# Fitting a minibinder around a tryptophan

A tryptophan sat among the leucines and alanines of a mostly helical site on our target, a PA2169 family four-helix-bundle protein from a Chloroflexaceae bacterium. All structures and outcomes here are model predictions, and experiments might show otherwise.

Target sequence: MTTLQDTTVDTLHHLLMLNRDSAEAYHQAANGTQHPRIKALLLQCAEQYETFCADLETAIVRCGGTPEPGGRPLAALQRGWRNLTQVLGGQNDHAIVQACKYSEQQAVYAYQDALDQDPPLPAEIRLLLTRHYMHVQDALEKITAMEVATGH

Starting binder, 68 residues: DDERDERRRQLLEILREALALIRLAIRAADGDDDDGDDGYDDYDAGYAINFARFIIIVIREALREDDD

Structure prediction before any mutation:
């Protein structure tokens, strides 16, 4: 039998892992572009996800859980990303922005699922996640506008 | 055209490696989550899936742009 506390900690851990992944992906994406405005936006998103991770770690502790440490990034994927950026030779901005748009859409869905879960999360947790959700939606709008600007 | 073909071959090789890593991560996520702590043992697998997916989307869009 899973208690509400256990369910809340599980949801927070799931979001924590997804947000850690997003922060790393945005750092790598920023390293793969030479476009200053794209790079700045991607680094801004990475910092935002790092802040979300800190918020979630704090919330997990307050709920009686223990935040699990982040996993080690797979060296094969980091190598693959480096090789990909070398192959693309700096003509990859639209593709990078499209991948970031997809990632933000997944973050919107993940937060929406958490906010819609049954049983509902405690009110203070829902307030925190709603703030994260609003910021993710704002990031998605900015990335979508940049996708249009890079699309031709 | 030889350069375009080589670039396409390199992109497809990277894609194949990313898909192999996703298959590995899915096996880890599906097969051994019987601790009762639903999904926590899989957080590294979730990380691998999302980053690999990011790489795959970039490759897919790059291949589409080559055809244009």
């Amino acid at each position: 039998m899973t208690t509400l506390q256990d369910t809340t900690v599980d949801t927070l851990h799931h979001l924590l892992m997804l947000n850690r992944d997003s922060a790393e992906a945005y750092h790598q994406a920023a390293n793969g572009t030479q476009h200053p405005r794209i790079k700045a936006l991607l680094l801004q998103c990475a910092e935002q996800y790092e802040t979300f991770c800190a918020d979630l770690e704090t919330a997990i502790v307050r709920c009686g859980g223990t935040p699990e440490p982040g996993g080690r990034p797979l060296a094969a994927l980091q190598r693959g990303w480096r090789n990909l950026t070398q192959v693309l030779g700096g003509q990859n901005d639209h593709a990078i922005v499209q991948a970031c748009k997809y990632s933000e859409q997944q973050a919107v869905y993940a937060y929406q699922d958490a906010l819609d879960q049954d049983p509902p999360l405690p009110a203070e947790i829902r307030l925190l996640l709603t703030r994260h959700y609003m910021h993710v939606q704002d990031a998605l709008e900015k990335i979508t506008a940049m996708e249009v600007a890079t699309g031709h | 055209d030889d350069e375009r073909d080589e670039r396409r071959r390199q992109l497809l090789e990277i894609l194949r490696e990313a898909l192999a890593l996703i298959r590995l991560a899915i096996r880890a996520a599906d097969g051994d989550d019987d601790d009762g702590d639903d999904g926590y043992d899989d957080y590294d697998a979730g990380y691998a899936i999302n980053f690999a997916r990011f790489i795959i989307i970039v490759i897919r869009e790059a291949l589409r742009e080559d055809d244009d």

That tryptophan was the target's W81. The binder's second helix lay across it, while its first helix met the target from A76 to V87. A script chose the swaps, and each variant was compared with the incumbent, the best design so far.

## 1. G46Y

In this model, G46Y left the binder about as good at binding as before. The second-helix glycine had grazed the target's D21, and tyrosine reached the target's M17. The added contact brought no clear benefit, and the starting design stayed.

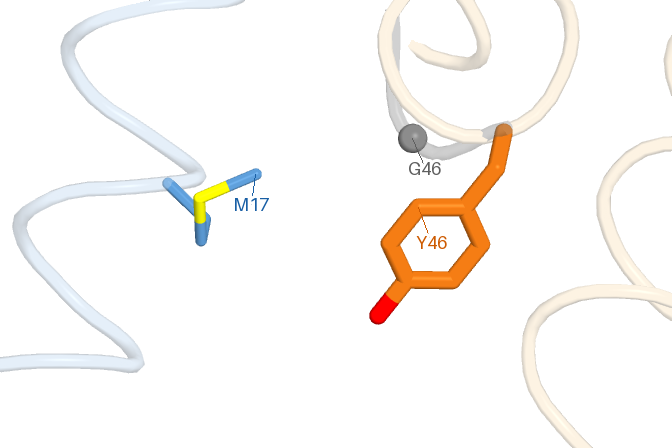
G46Y near target M17, with the old binder laid onto the new pose, the old residue gray, the new one orange and the target blue. In every panel, a dashed line is a polar contact in that particular model; a bond that most other predictions lack is treated as absent in the text.

## 2. F51V

The prediction for F51V was that it hurt binding. The second-helix phenylalanine had rested against the target's Q28, L77, Q78 and W81. With valine, the binder could not be placed reliably, perhaps because so short a side chain could not span that patch. F51 stayed.

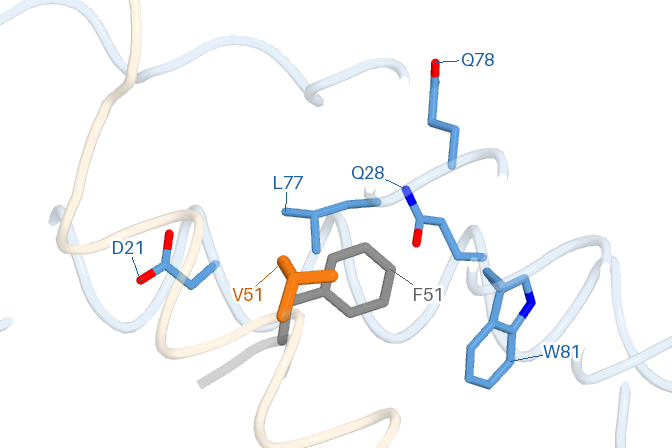
F51V with target Q28, L77, Q78 and W81.

## 3. R7K+F54V

R7K+F54V seemed to diminish predicted affinity. First-helix R7 had only brushed the target's V87, L88 and Q91, whereas second-helix F54 had nestled among the target's A29, W81, A99 and C100. The variant's pose was uncertain. Losing the ring was the likelier cause, though the pair could not establish that. Neither swap was kept.

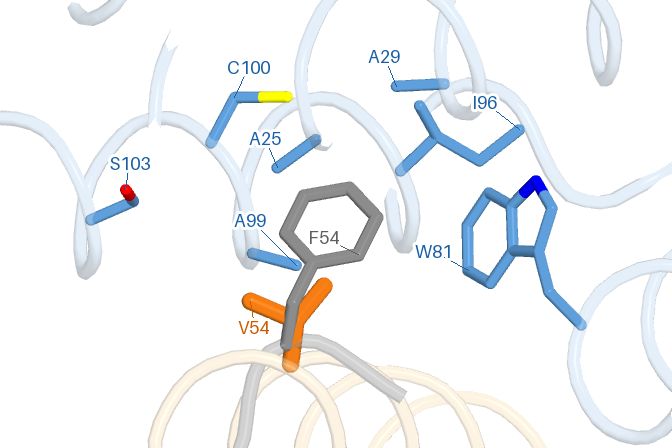
F54V with target A29, W81, A99 and C100.

## 4. Y43S

Introducing Y43S raised the binder's predicted affinity. Early in the second helix, tyrosine had lain against the target's M17 and P69–G71 loop, hydrogen-bonding to the P69 backbone. Serine only skimmed that loop, and binder Y47, A52 and I55 also lost contacts.

However, the target's R72 gained a salt bridge with binder D44 and a backbone hydrogen bond with binder G39. Removing the ring may have let this acidic stretch settle against the arginine. Y43S became the incumbent.

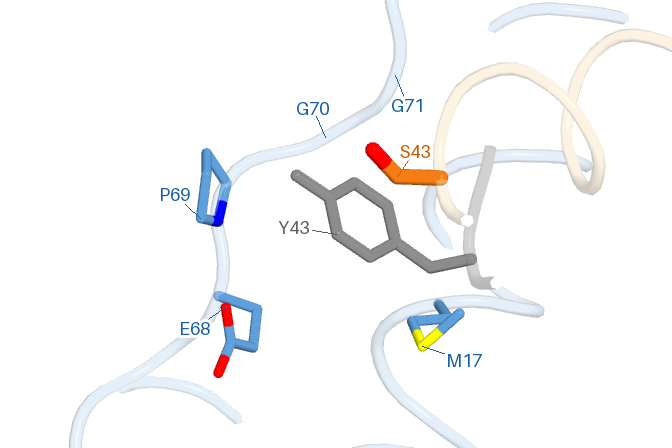
Y43S with target M17 and P69–G71.

## 5. I55V

The I55V variant was predicted to bind far less strongly. Binder I55 had leaned on the target's W81, and valine left no dependable pose. Removing just one carbon may have loosened a close hydrophobic fit. Isoleucine was retained.

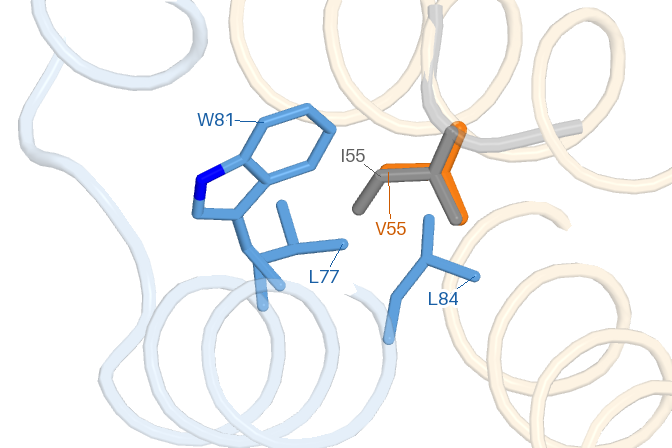
I55V with target L77, W81 and L84.

## 6. A62L

In this model, A62L made the binder much worse at binding. Late in the second helix, alanine had lightly met the target's L88, N92 and A95. With leucine, the binding arrangement became uncertain, suggesting that the light contact had not meant spare room. A62 stayed.

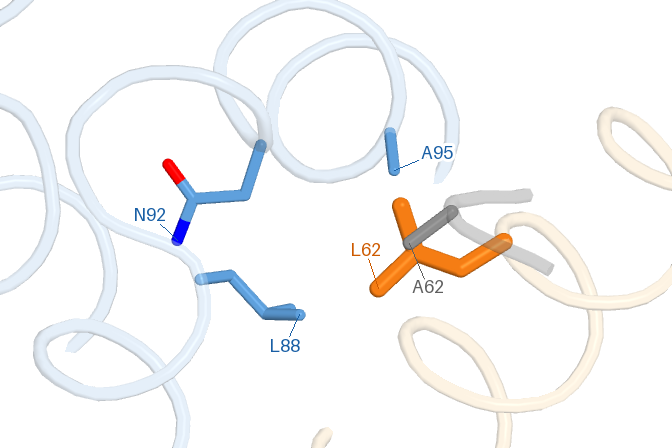
A62L with target L88, N92 and A95.

## 7. Y47Q

The model's verdict on Y47Q was that it helped binding. Binder Y47 had lain against the target's E24, R72 and P73. Glutamine touched the target's E24 and G71, hydrogen-bonding to D21 and the G71 backbone. A slim amide, able to donate and accept hydrogen bonds, plausibly suited this polar patch better.

Binder L21 and A48 also gained the target's L74, and binder N50 bonded to the target's D21 backbone. Y47Q joined Y43S in the incumbent.

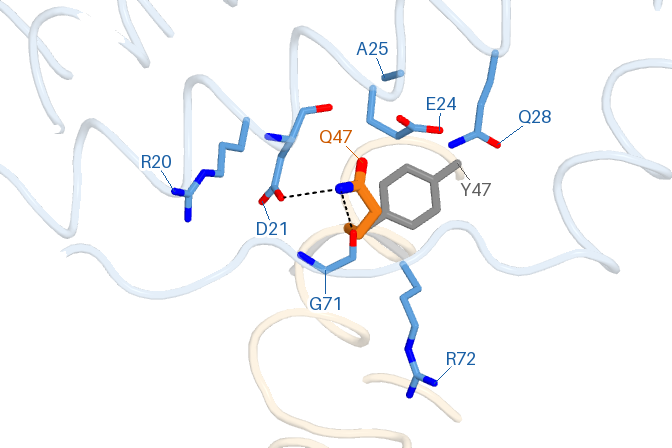
Y47Q with target D21, E24, G71 and R72.

## 8. D44E+G46Y

D44E+G46Y seemed to diminish computed affinity sharply. Binder D44 had held the target's R72 through packing, a salt bridge and a hydrogen bond to its backbone, while binder G46 had grazed the target's D21. No trustworthy pose emerged. The longer glutamate may have misplaced the charge, but tyrosine could also have been responsible. Both were dropped.

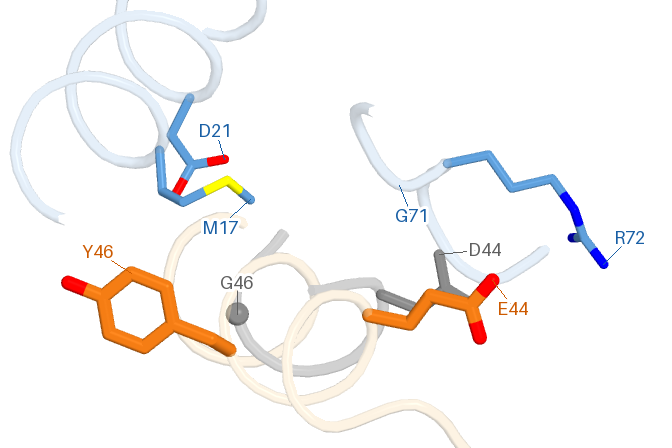
D44E+G46Y with target M17, D21, G71 and R72.

## 9. Y40L+G46Y

Introducing Y40L+G46Y greatly lowered predicted affinity. In the binder's loop, Y40 had brushed the target's R72 and L74, while leucine found no lasting partner. Binder Y46, like glycine, only skimmed the target's D21.

Binder N50 gained a hydrogen bond to that aspartate, but binder Q47 lost the target's E24 and G71 backbone, and binder L21 lost the target's L74. Neither swap could be singled out, and neither was kept.

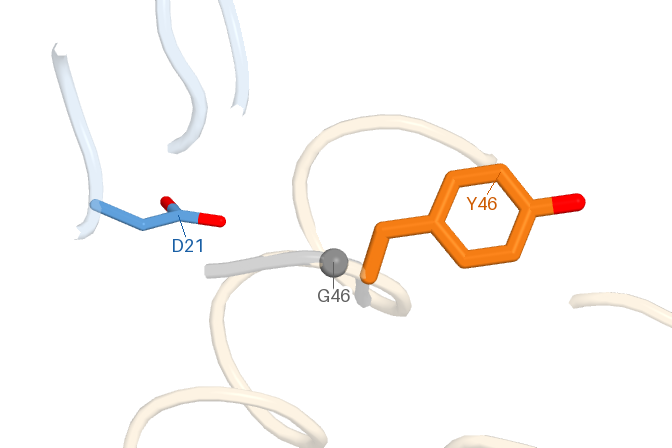
G46Y beside target D21.

## 10. D42E+A52G

The D42E+A52G variant was expected to bind more strongly. Binder position 42 had no stable target contact with either acid. At binder position 52, alanine had pressed on the target's L77, which glycine only grazed.

Binder Q47 gained a hydrogen bond to the target's Q28, while the bonds from binder Q47 and N50 to the target's backbone disappeared. These contacts did not clearly explain the gain, and neither swap could claim it alone. Both entered the incumbent.

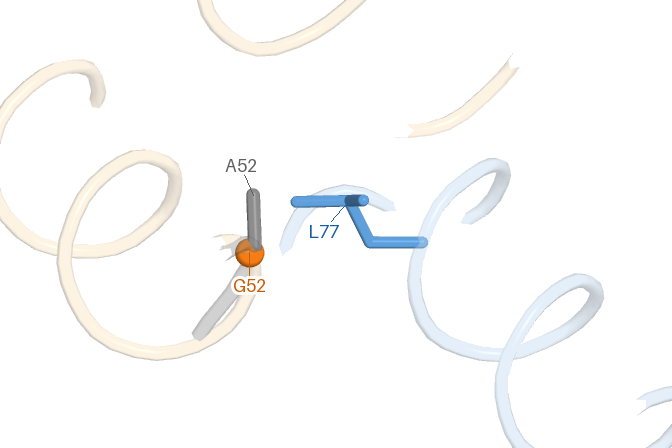
A52G beside target L77.

## 11. G46Y+I57V

In this model, G46Y+I57V left the binder worse at binding. Binder position 46 went from brushing the target's D21 to lying against H14, M17 and L18, with a hydrogen bond to H14. Binder V57 kept isoleucine's target partners, A99 and Y102. Binder Q47 lost its bond to the target's Q28, hinting that the new contacts came at a price. The pair was discarded.

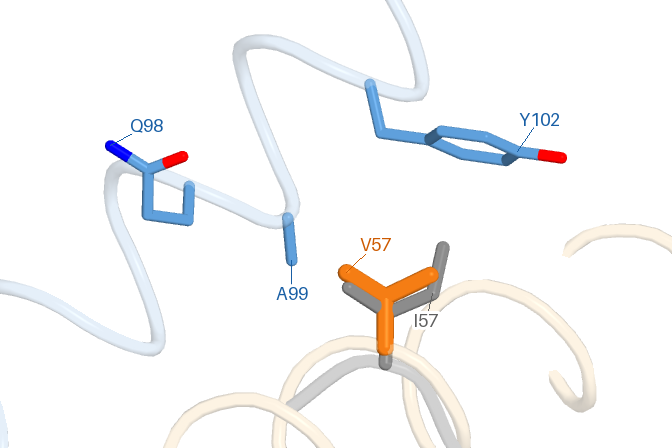
I57V with target Q98, A99 and Y102.

## 12. G46Y

On its own, G46Y was now predicted to hurt binding badly. Tyrosine again reached the target's M17, where glycine had only skimmed D21. Despite gains elsewhere, binder Q47 lost the target's E24 and Q28, and binder F51 lost the target's A25.

The swap had been neutral in the starting design, so its cost apparently depended on the neighboring contacts formed since. Glycine stayed.

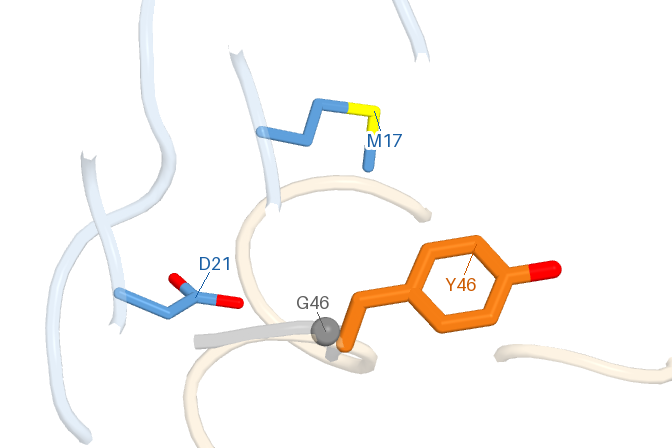
G46Y with target M17 and D21.

## 13. I49V

I49V seemed to diminish modelled affinity greatly. Neither side chain at this second-helix position touched the target consistently, so direct contacts offered no explanation. As in the previous variant, binder Q47 lost the target's E24 and Q28, and binder F51 traded the target's A25 for Q78. Valine may have altered the binder's own packing. I49 remained.

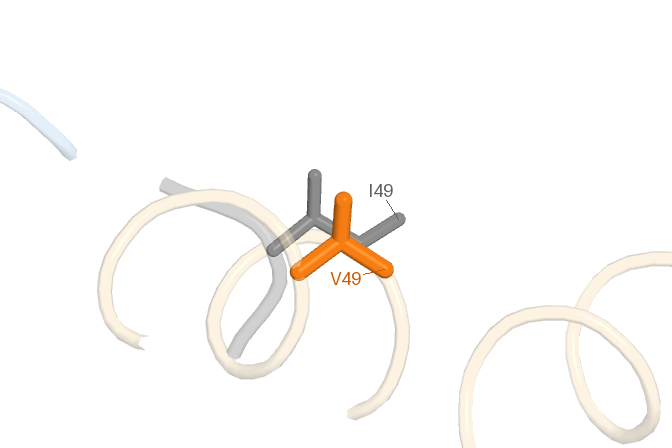
I49V, with no target residue close enough to draw.

## 14. I57V

Introducing I57V alone kept predicted affinity about level. Binder V57, like the isoleucine, rested on the target's A99 and Y102, so the extra carbon seemed dispensable here. This also pointed toward G46Y as the liability in variant 11. The incumbent stood.

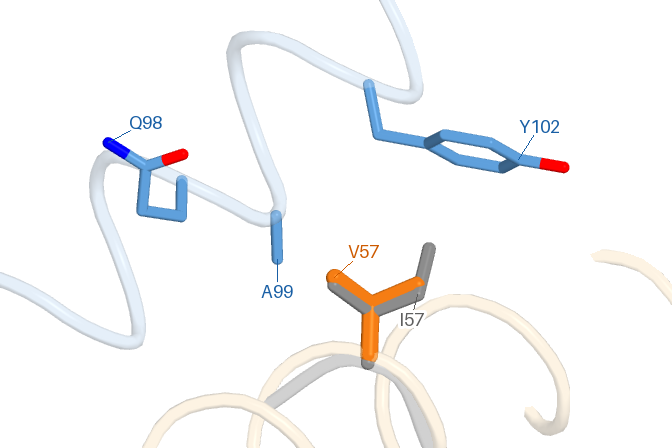
I57V with target Q98, A99 and Y102.

## 15. I59T

The I59T variant was expected to bind about as strongly. Binder I59 had packed against the target's L84, which threonine only brushed. Binder Q47 lost its bond to the target's Q28, and binder E65 left the target's H94. Evidently none of these contacts was indispensable in the model. The swap was not adopted.

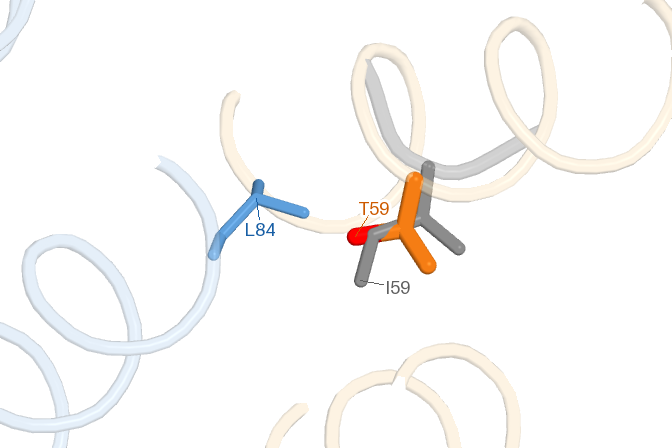
I59T beside target L84.

## 16. I59K

In this model, I59K left the binder far worse at binding. Isoleucine's contact with the target's L84 gave way to an unreliable pose. Since threonine had been tolerated, the trouble was probably lysine's charge or length beside a hydrophobic surface. I59 stayed.

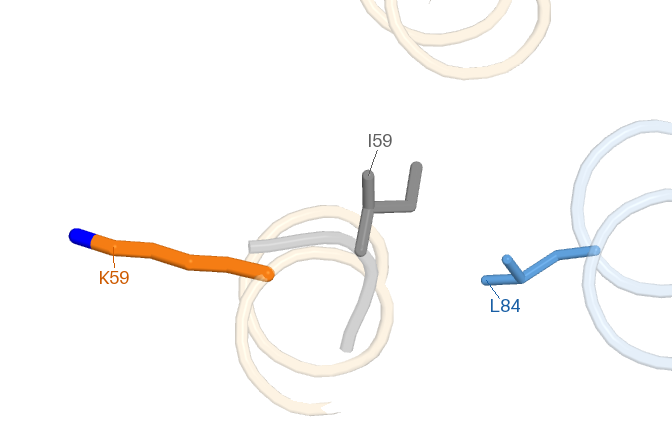
I59K beside target L84, with the variant laid onto the earlier design's pose.

## 17. F54I

The prediction for F54I was a large loss in binding. Binder F54 had contacted the target's Y26, A29, W81, A99 and C100. Isoleucine kept W81 and A99 and added A25, but lost the rest. Although new contacts appeared elsewhere, binder G39 and D44 let go of the target's R72.

A branched side chain apparently could not fill this pocket as a flat ring did, consistent with variant 3. F54 was retained.

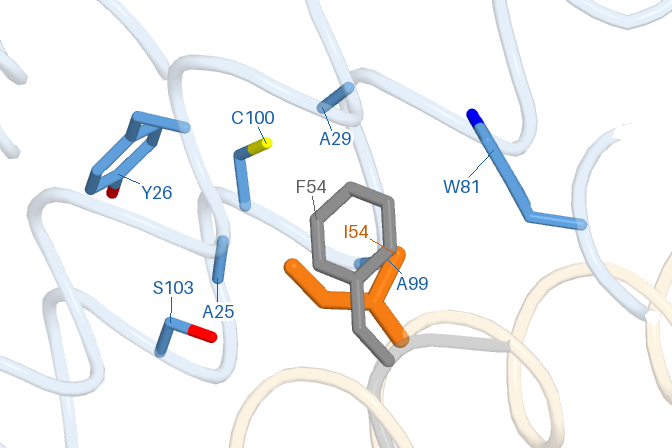
F54I with target A25, Y26, A29, W81, A99 and C100.

## 18. Q47R

Q47R seemed to diminish predicted affinity severely. Binder Q47 had touched the target's E24 and G71 and hydrogen-bonded to Q28, while arginine gave no reliable placement. The target's acidic D21 and E24 were close, but so were its R20 and R72, so repulsion or crowding may have prevailed. Glutamine stayed.

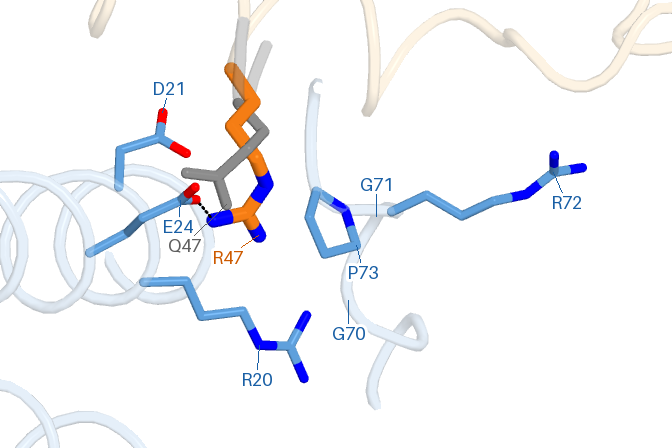
Q47R with target R20, D21, E24, G71 and R72.

## What this target wants

The best design came from variant 10 and carried D42E+Y43S+Y47Q+A52G. It was predicted to bind far better than the start, with a confidently modelled interface.

Final binder: DDERDERRRQLLEILREALALIRLAIRAADGDDDDGDDGYDESDAGQAINFGRFIIIVIREALREDDD

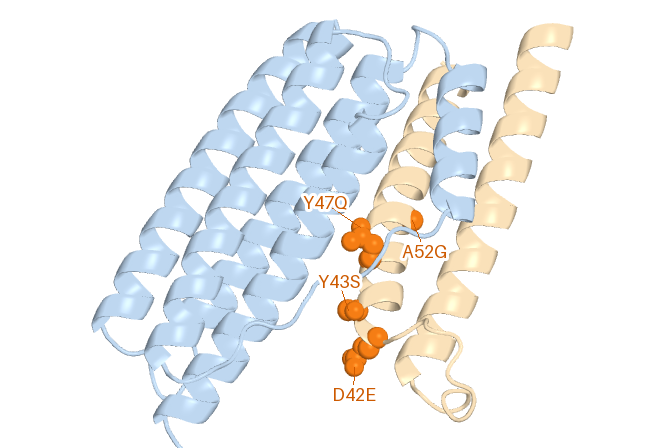
The final complex, with the target pale blue, the binder pale orange and the side chains changed from the start as orange spheres.

The predictions favored a closely fitted hydrophobic center around the target's W81, with aromatic rings at binder positions 51 and 54 and isoleucine at 55. Binder V58 also met the tryptophan, and binder L11, I14 and L21 covered the target's neighboring leucines, though none of these was varied.

Along the target's polar patch and loop, the model preferred a small serine at binder position 43 and a neutral glutamine at 47. Binder D44 paired with the target's R72, although its importance was never isolated. E42 and G52 were supported only as a pair.

The binder tolerated valine at 57 and threonine at 59. The predictions argued against shrinking F51, F54, I55 or even the noncontacting I49, against leucine at 62, and against long positive side chains at 47 or 59. Tyrosine at 46 was neutral at first and costly in the improved design, even when it added contacts of its own.